The target, an antibiotic biosynthesis monooxygenase family protein from Alicyclobacillus: MKAVYARVIKVVLGAETGWEAQRIVDVLASVQRKFAGFINVKLLADYENGDYVSISFWETKENAMAAYQSIRNQLKQMIGDSFQWEPSVEYFEVYTPKEISLDSNET

The starting design, a helical minibinder of 70 residues: NSEEEARRILSIIISIFRTTRAAVRNGGKKEIEDAIEYLKKLREENKEDEDIVDLAQYYIGFLEKKLESQ

The predicted pose of the binder on its target:
Amino acid sequence: MKAVYARVIKVVLGAETGWEAQRIVDVLASVQRKFAGFINVKLLADYENGDYVSISFWETKENAMAAYQSIRNQLKQMIGDSFQWEPSVEYFEVYTPKEISLDSNET
Amino acid sequence: NSEEEARRILSIIISIFRTTRAAVRNGGKKEIEDAIEYLKKLREENKEDEDIVDLAQYYIGFLEKKLESQ
């Protein structure tokens, strides 16, 4: 099985937007489940400043890119007036840390 | 296909977010009341879609609370 990819989008919505940001991510998770290769999404939030990072996980980089291209205009429509739209969209191969036993077999 | 259905549902959800945001930012009592009525209509028109219903219900409650604080 090939490595999972993360799509990282940084968005600034400003103070007191957490209730809206959370609902947006809830909806986008539901929508993106309909696209090939979607695994999961997490919202990282600085609620005080309204700075957010959406990290979605996909089976392939191409899956992540295709889904974004399919919905990018609707995403802009949904949140466009709330912030200065120039998204930083980046893709990363995911490495999951190996669980290392610190217990020796000398127990 | 399920991607086309997702985009269709998303277009309705966009209407919910934009209506609510406009009422909160620029609306007085009447604009908030009109937004609530629109969201109730949208919820009924899309009652088969759990995502639309849940989101509309959430923002109806949110706007009703805001109306009470006017």

The site lay mostly on target helices. Its hydrophobic part comprised W19, I24, V27, V31, I71, M78 and I79, with F35 in a loop, and among these stood polar residues such as E20, R23, S30, K34, S70, Q74 and Q77, plus loop residues D81 and S82. The binder met this surface with helices 1 and 3.

All the structures and outcomes described here came from model predictions, and none from experiment. Each candidate was made from, and compared with, the best design so far, called the reference.

The first candidate carried the swap R21M in helix 1, where the arginine had formed a salt bridge with target E20 and a hydrogen bond to the backbone of target M78. It scored far below the starting design. The model could not place it with confidence, probably because methionine has neither the charge nor the hydrogen-bond donors of arginine.

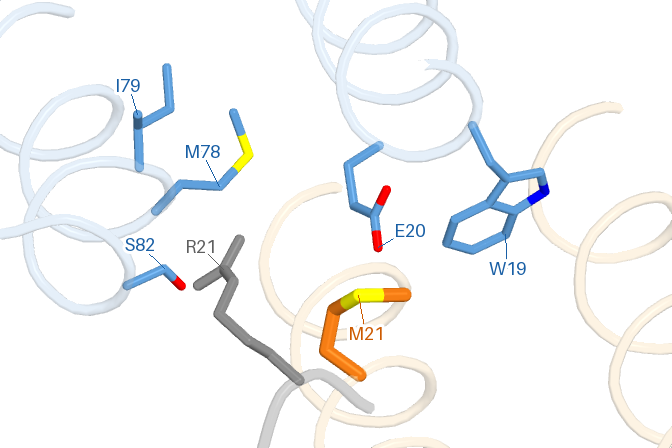
R21M near target W19, E20 and M78, with the old side chain in gray, the new one in orange and target residues in blue. The close-ups each come from a single predicted structure, whose polar contacts are dashed; the text counts only contacts that most of the models share.

In helix 3, F62I replaced a ring that rested against target W19. The calculation strongly disfavored it, and no reliable complex emerged. The shorter, branched isoleucine may have been unable to cover the tryptophan as a flat ring could.

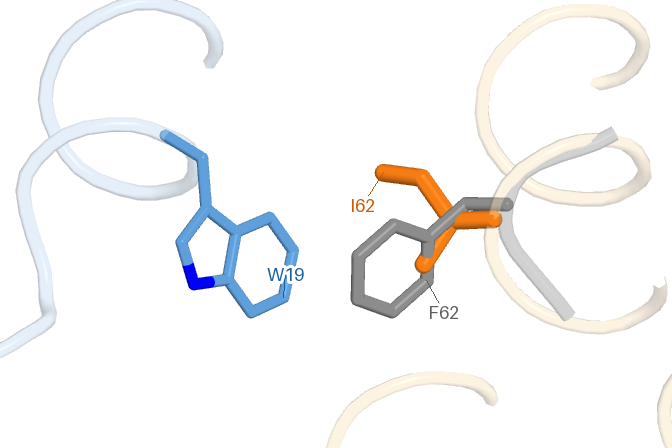
F62I beside target W19, with the variant overlaid on the earlier pose.

The next candidate combined I14T, L55I and F62M. Binder I14 had lain against target Q74, Q77 and M78, L55 against target R23 and V27, and F62 against target W19. Predicted binding was greatly reduced, with no dependable pose. Three hydrophobic contacts had been reshaped together, so the blame could not be assigned to one.

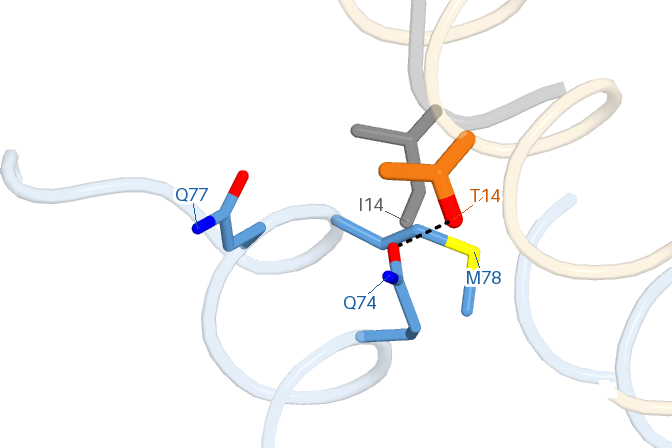
I14T with target Q74, Q77 and M78.

R7D reversed the charge of a helix 1 residue that hydrogen-bonded to target S70 and, through its own backbone, to target Q74. This candidate fell far below the reference and could not be docked convincingly. Aspartate may have been too short to reach S70, and it is also a poor helix former.

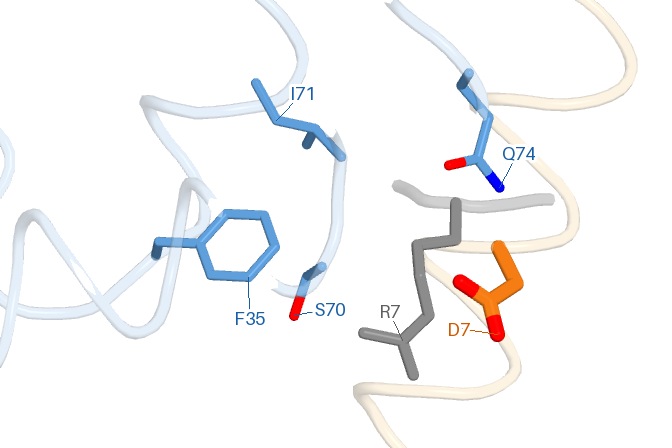
R7D among target F35, S70, I71 and Q74.

I13S put a small polar residue in helix 1 where isoleucine had touched target V27. It was strongly favored by the calculation and became the reference. The serine still met V27, while binder E5 gained contact with target K34 and binder I9 with target V31; binder S2 lost its hydrogen bond to the K34 backbone. Removing bulk plausibly let the helix settle more comfortably along the target.

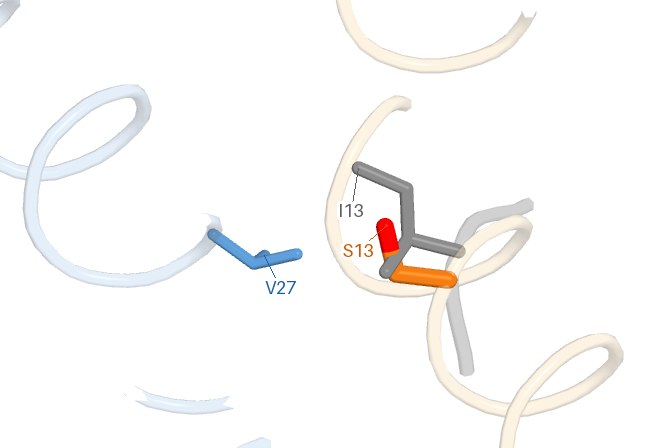
I13S opposite target V27.

With S13 in place, F17Y added a hydroxyl to the helix 1 ring that sat among target R23, I24, V27 and M78. Predicted binding dropped sharply. The tyrosine touched target E20 instead of V27, and binder E3 gained a hydrogen bond to target S70, but binder E5, I9 and L10 parted from target K34, V31 and M78, respectively. Accommodating the hydroxyl in a largely nonpolar spot seemed to have shifted the helix.

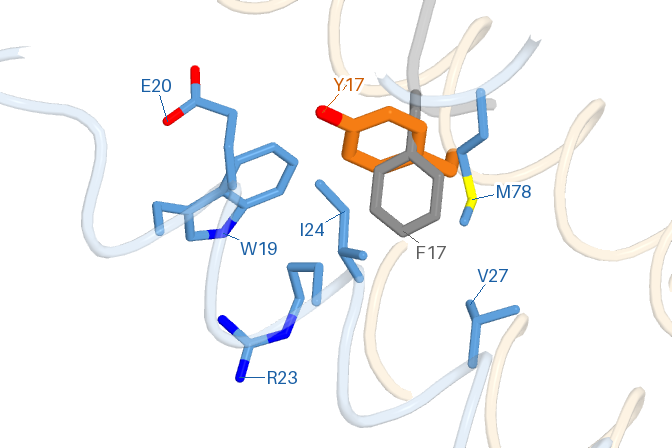
F17Y surrounded by target E20, R23, I24, V27 and M78.

R18E changed a helix 1 arginine that by then only grazed target Q77 and D81. The candidate scored far below the reference, and its placement was uncertain. Such light contacts hardly explained the loss, though a new negative charge near D81 could have been repelled.

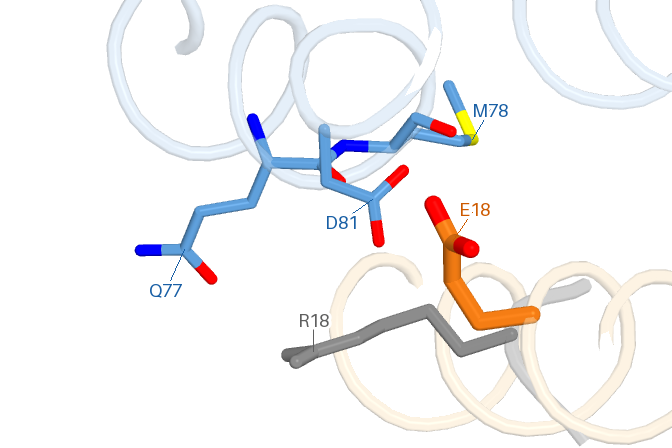
R18E superposed on the earlier pose, near target Q77, M78 and D81.

Back in helix 3, L55K replaced the leucine lying on target R23 and V27. It was heavily disfavored, yielding no trustworthy complex. Lysine would have brought a positive charge up to an arginine and a valine, probably suiting neither.

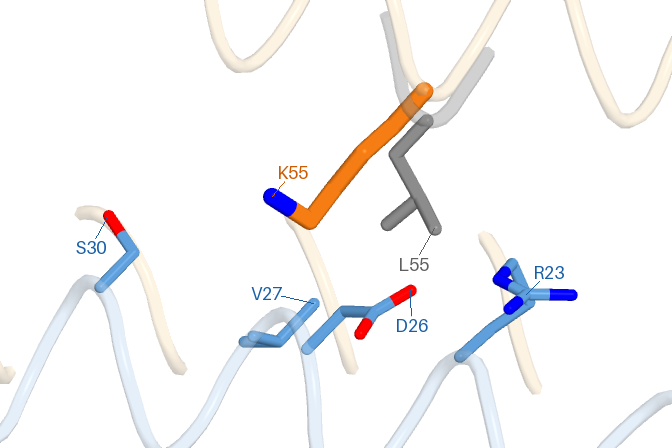
L55K laid onto the earlier pose, facing target R23, D26, V27 and S30.

One turn along, Y58K removed a tyrosine that both leaned on target R23 and hydrogen-bonded to it. Predicted binding was much reduced. The lysine merely brushed target D26. Binder F17 and R25 picked up contacts around target E16, W19 and E20, but binder I9, L10 and I14 lost theirs with target V31, M78 and Q77. A ring against R23 apparently helped keep the whole binder seated.

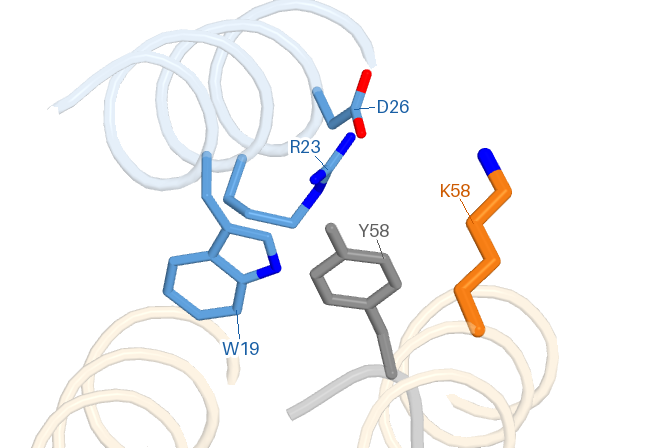
Y58K with target W19, R23 and D26.

S2P, E5R and A6P came together at the start of helix 1. All three original residues had touched target K34, and A6 also touched target F35. The calculation put this candidate far below the reference, without a credible pose. Proline at position 6 could have disrupted the helix, and arginine could have repelled K34, but the effects were not separated.

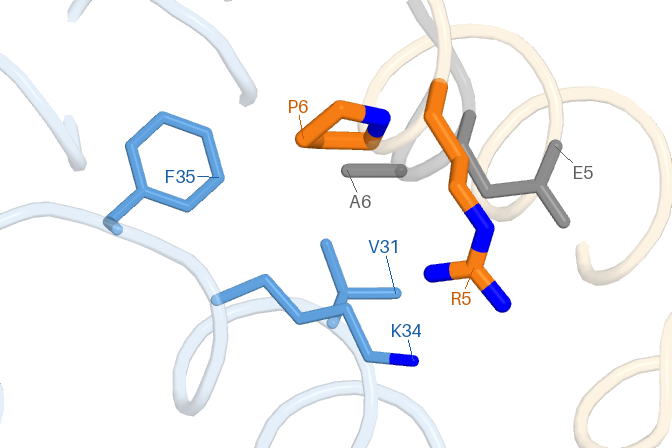
A6P and E5R near target V31, K34 and F35.

E5D alone shortened the acidic side chain resting on target K34. Predicted binding was essentially unchanged, and the reference kept E5. The aspartate did form a salt bridge with K34, but a pair at the rim of an interface competes with water and may have added little.

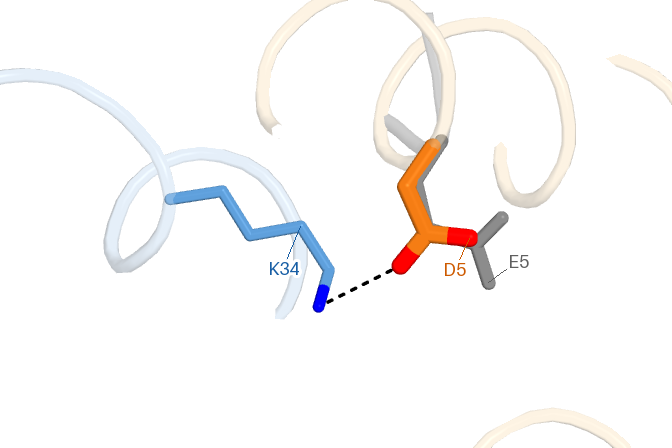
E5D next to target K34.

Another candidate joined R7H, L42V and Y58W. Binder R7 had engaged target S70 and Q74, Y58 had engaged target R23, and L42 in helix 2 had no persistent target contact. It scored above the reference, and all three swaps were carried forward.

H7 hydrogen-bonded to both the side chain and backbone of target S70 and kept its own backbone bond to Q74. W58 spanned target W19 and R23, while V42 stayed off the interface. Binder E3 gained a hydrogen bond to target S70 and binder D51 settled against target S30, although binder Y59 lost a hydrogen bond to the W19 backbone. Either new ring could have helped, but no swap was tested alone.

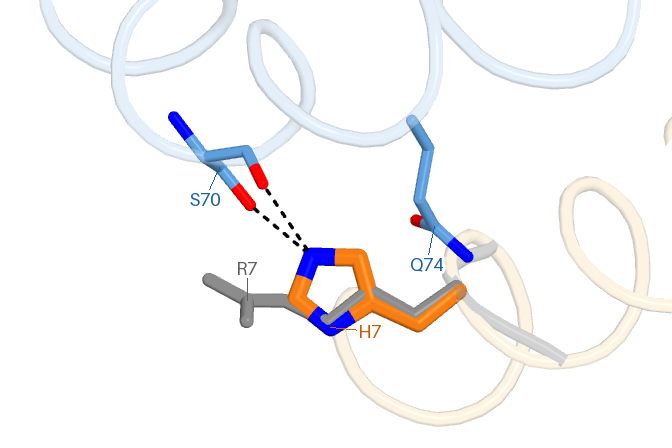
R7H alongside target S70 and Q74.

I9N, L10A and R21E then altered helix 1. I9 had touched target V31 and K34, L10 had nestled among target V31, I71, Q74 and M78, and R21 had paired with target E20 and D81 while bonding to the M78 backbone. The combination was strongly disfavored, and the model found no convincing arrangement. Lost hydrophobic packing and an acid placed between two target acids were both plausible causes.

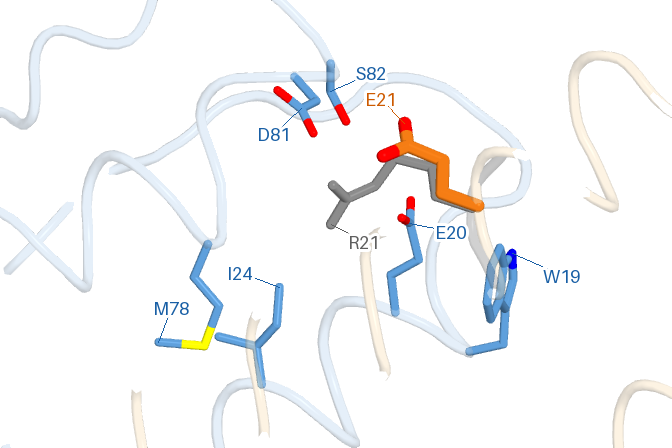
R21E overlaid on the earlier pose, with target E20, M78, D81 and S82.

Y59F took the hydroxyl off a helix 3 ring that lay against target W19 and R23. Predicted binding improved, making this the new reference. The phenylalanine kept both partners, and binder R21 gained a hydrogen bond to the backbone of target I79, while binder F17 and V24 lost contact with target V27 and W19, respectively. The hydroxyl, no longer bonded to the target, may have been costly to shield from water.

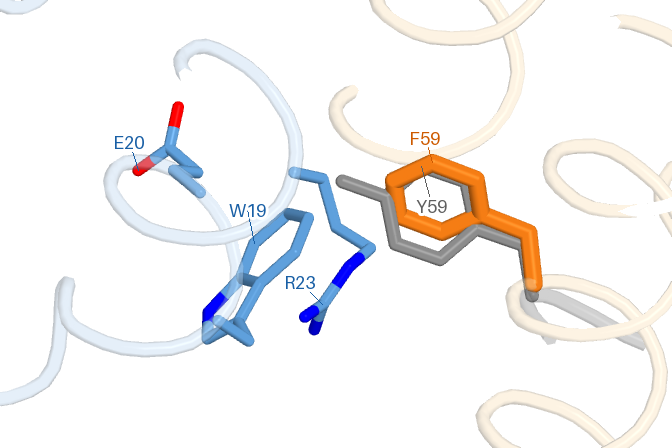
Y59F against target W19, E20 and R23.

E3M, I14L and L55Y involved both contact helices. E3 had touched target F35 and bonded to S70, I14 had covered target Q74, Q77 and M78, and L55 had covered target R23 and V27. The result scored far below the reference. M3 lost the S70 bond and L14 lost Q74, while Y55 reached target D26 and bonded to the R23 backbone. Binder H7 gave up part of its hydrogen bonding, and binder L10 left target M78. The bulky tyrosine may have levered the binder aside, though the other swaps could equally have contributed.

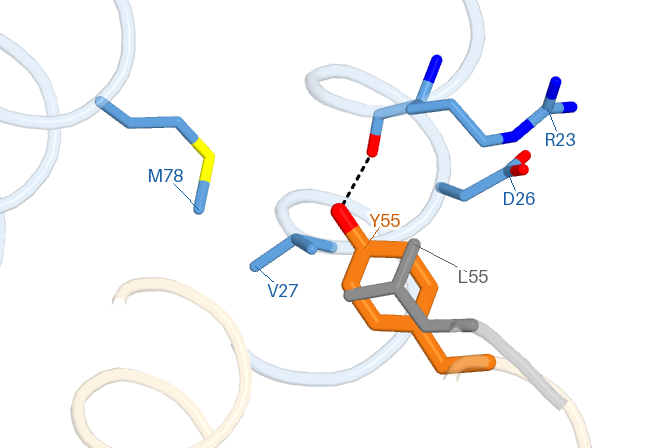
L55Y with target R23, D26, V27 and M78.

L10S exchanged the helix 1 leucine lodged among target V31, I71, Q74 and M78 for serine. Predicted binding fell steeply, leaving no reliable pose. A small hydroxyl side chain presumably left this hydrophobic patch unfilled.

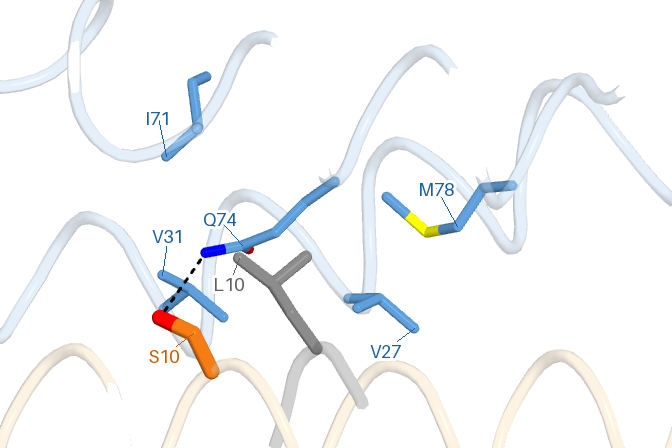
L10S amid target V31, I71, Q74 and M78.

S11T, I14R and R21H were tried together in helix 1. S11 had only skimmed target Q74, I14 had rested on target Q74, Q77 and M78, and R21 had held target E20 and the backbones of M78 and I79. The calculation disfavored the candidate, though less severely than the other rejected ones. T11 and R14 made new hydrogen bonds to target Q74 and Q77, as did binder H7 and R18. However, H21 kept only a hydrogen bond to target E20, and binder L10 lost target M78. The added polar contacts apparently did not make up for these losses.

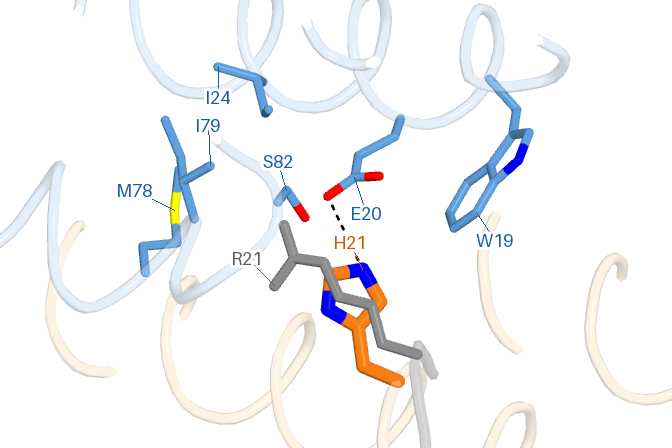
R21H near target E20, M78, I79 and S82.

The best design overall was therefore the Y59F candidate, which carried R7H, I13S, L42V, Y58W and Y59F. It scored far above the start, and its interface was predicted with confidence.

Its sequence: NSEEEAHRILSISISIFRTTRAAVRNGGKKEIEDAIEYLKKVREENKEDEDIVDLAQWFIGFLEKKLESQ

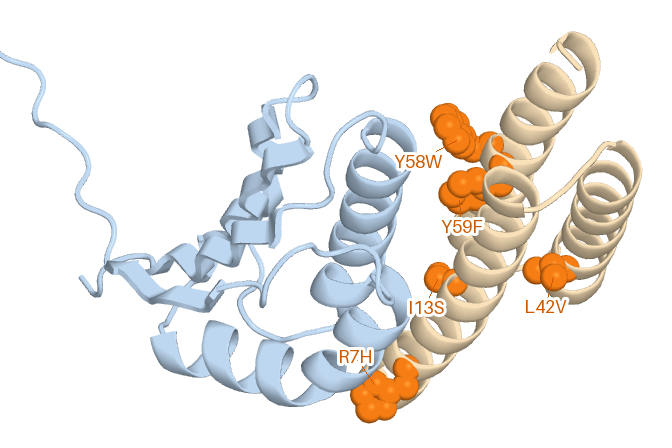
The whole final complex, with the target in pale blue, the binder in pale orange and side chains that differ from the start as orange spheres.

Taken together, the predictions favored a binder whose helix 1 laid L10, I14 and F17 over the hydrophobic surface around target M78, with a small serine at position 13 opposite target V27. Polar contacts flanked that stripe. Arginine at 21 reached target E20 and the backbones of M78 and I79, and histidine or arginine at 7 bonded to target S70. On helix 3, they favored leucine at 55 against target R23 and V27, and aromatic rings at 58, 59 and 62 around target W19 and R23, with phenylalanine preferred to tyrosine at 59.

The changes to avoid, by the same predictions, were acids at binder positions 7 and 18, lysine at 55 or 58, a hydroxyl on the ring at 17, a small residue at 10 and loss of the ring at 62. Every candidate that gave up R21 was also disfavored. An extra salt bridge or hydrogen bond did not guarantee better predicted binding, and whenever binder L10 lost touch with target M78, the candidate scored below the reference.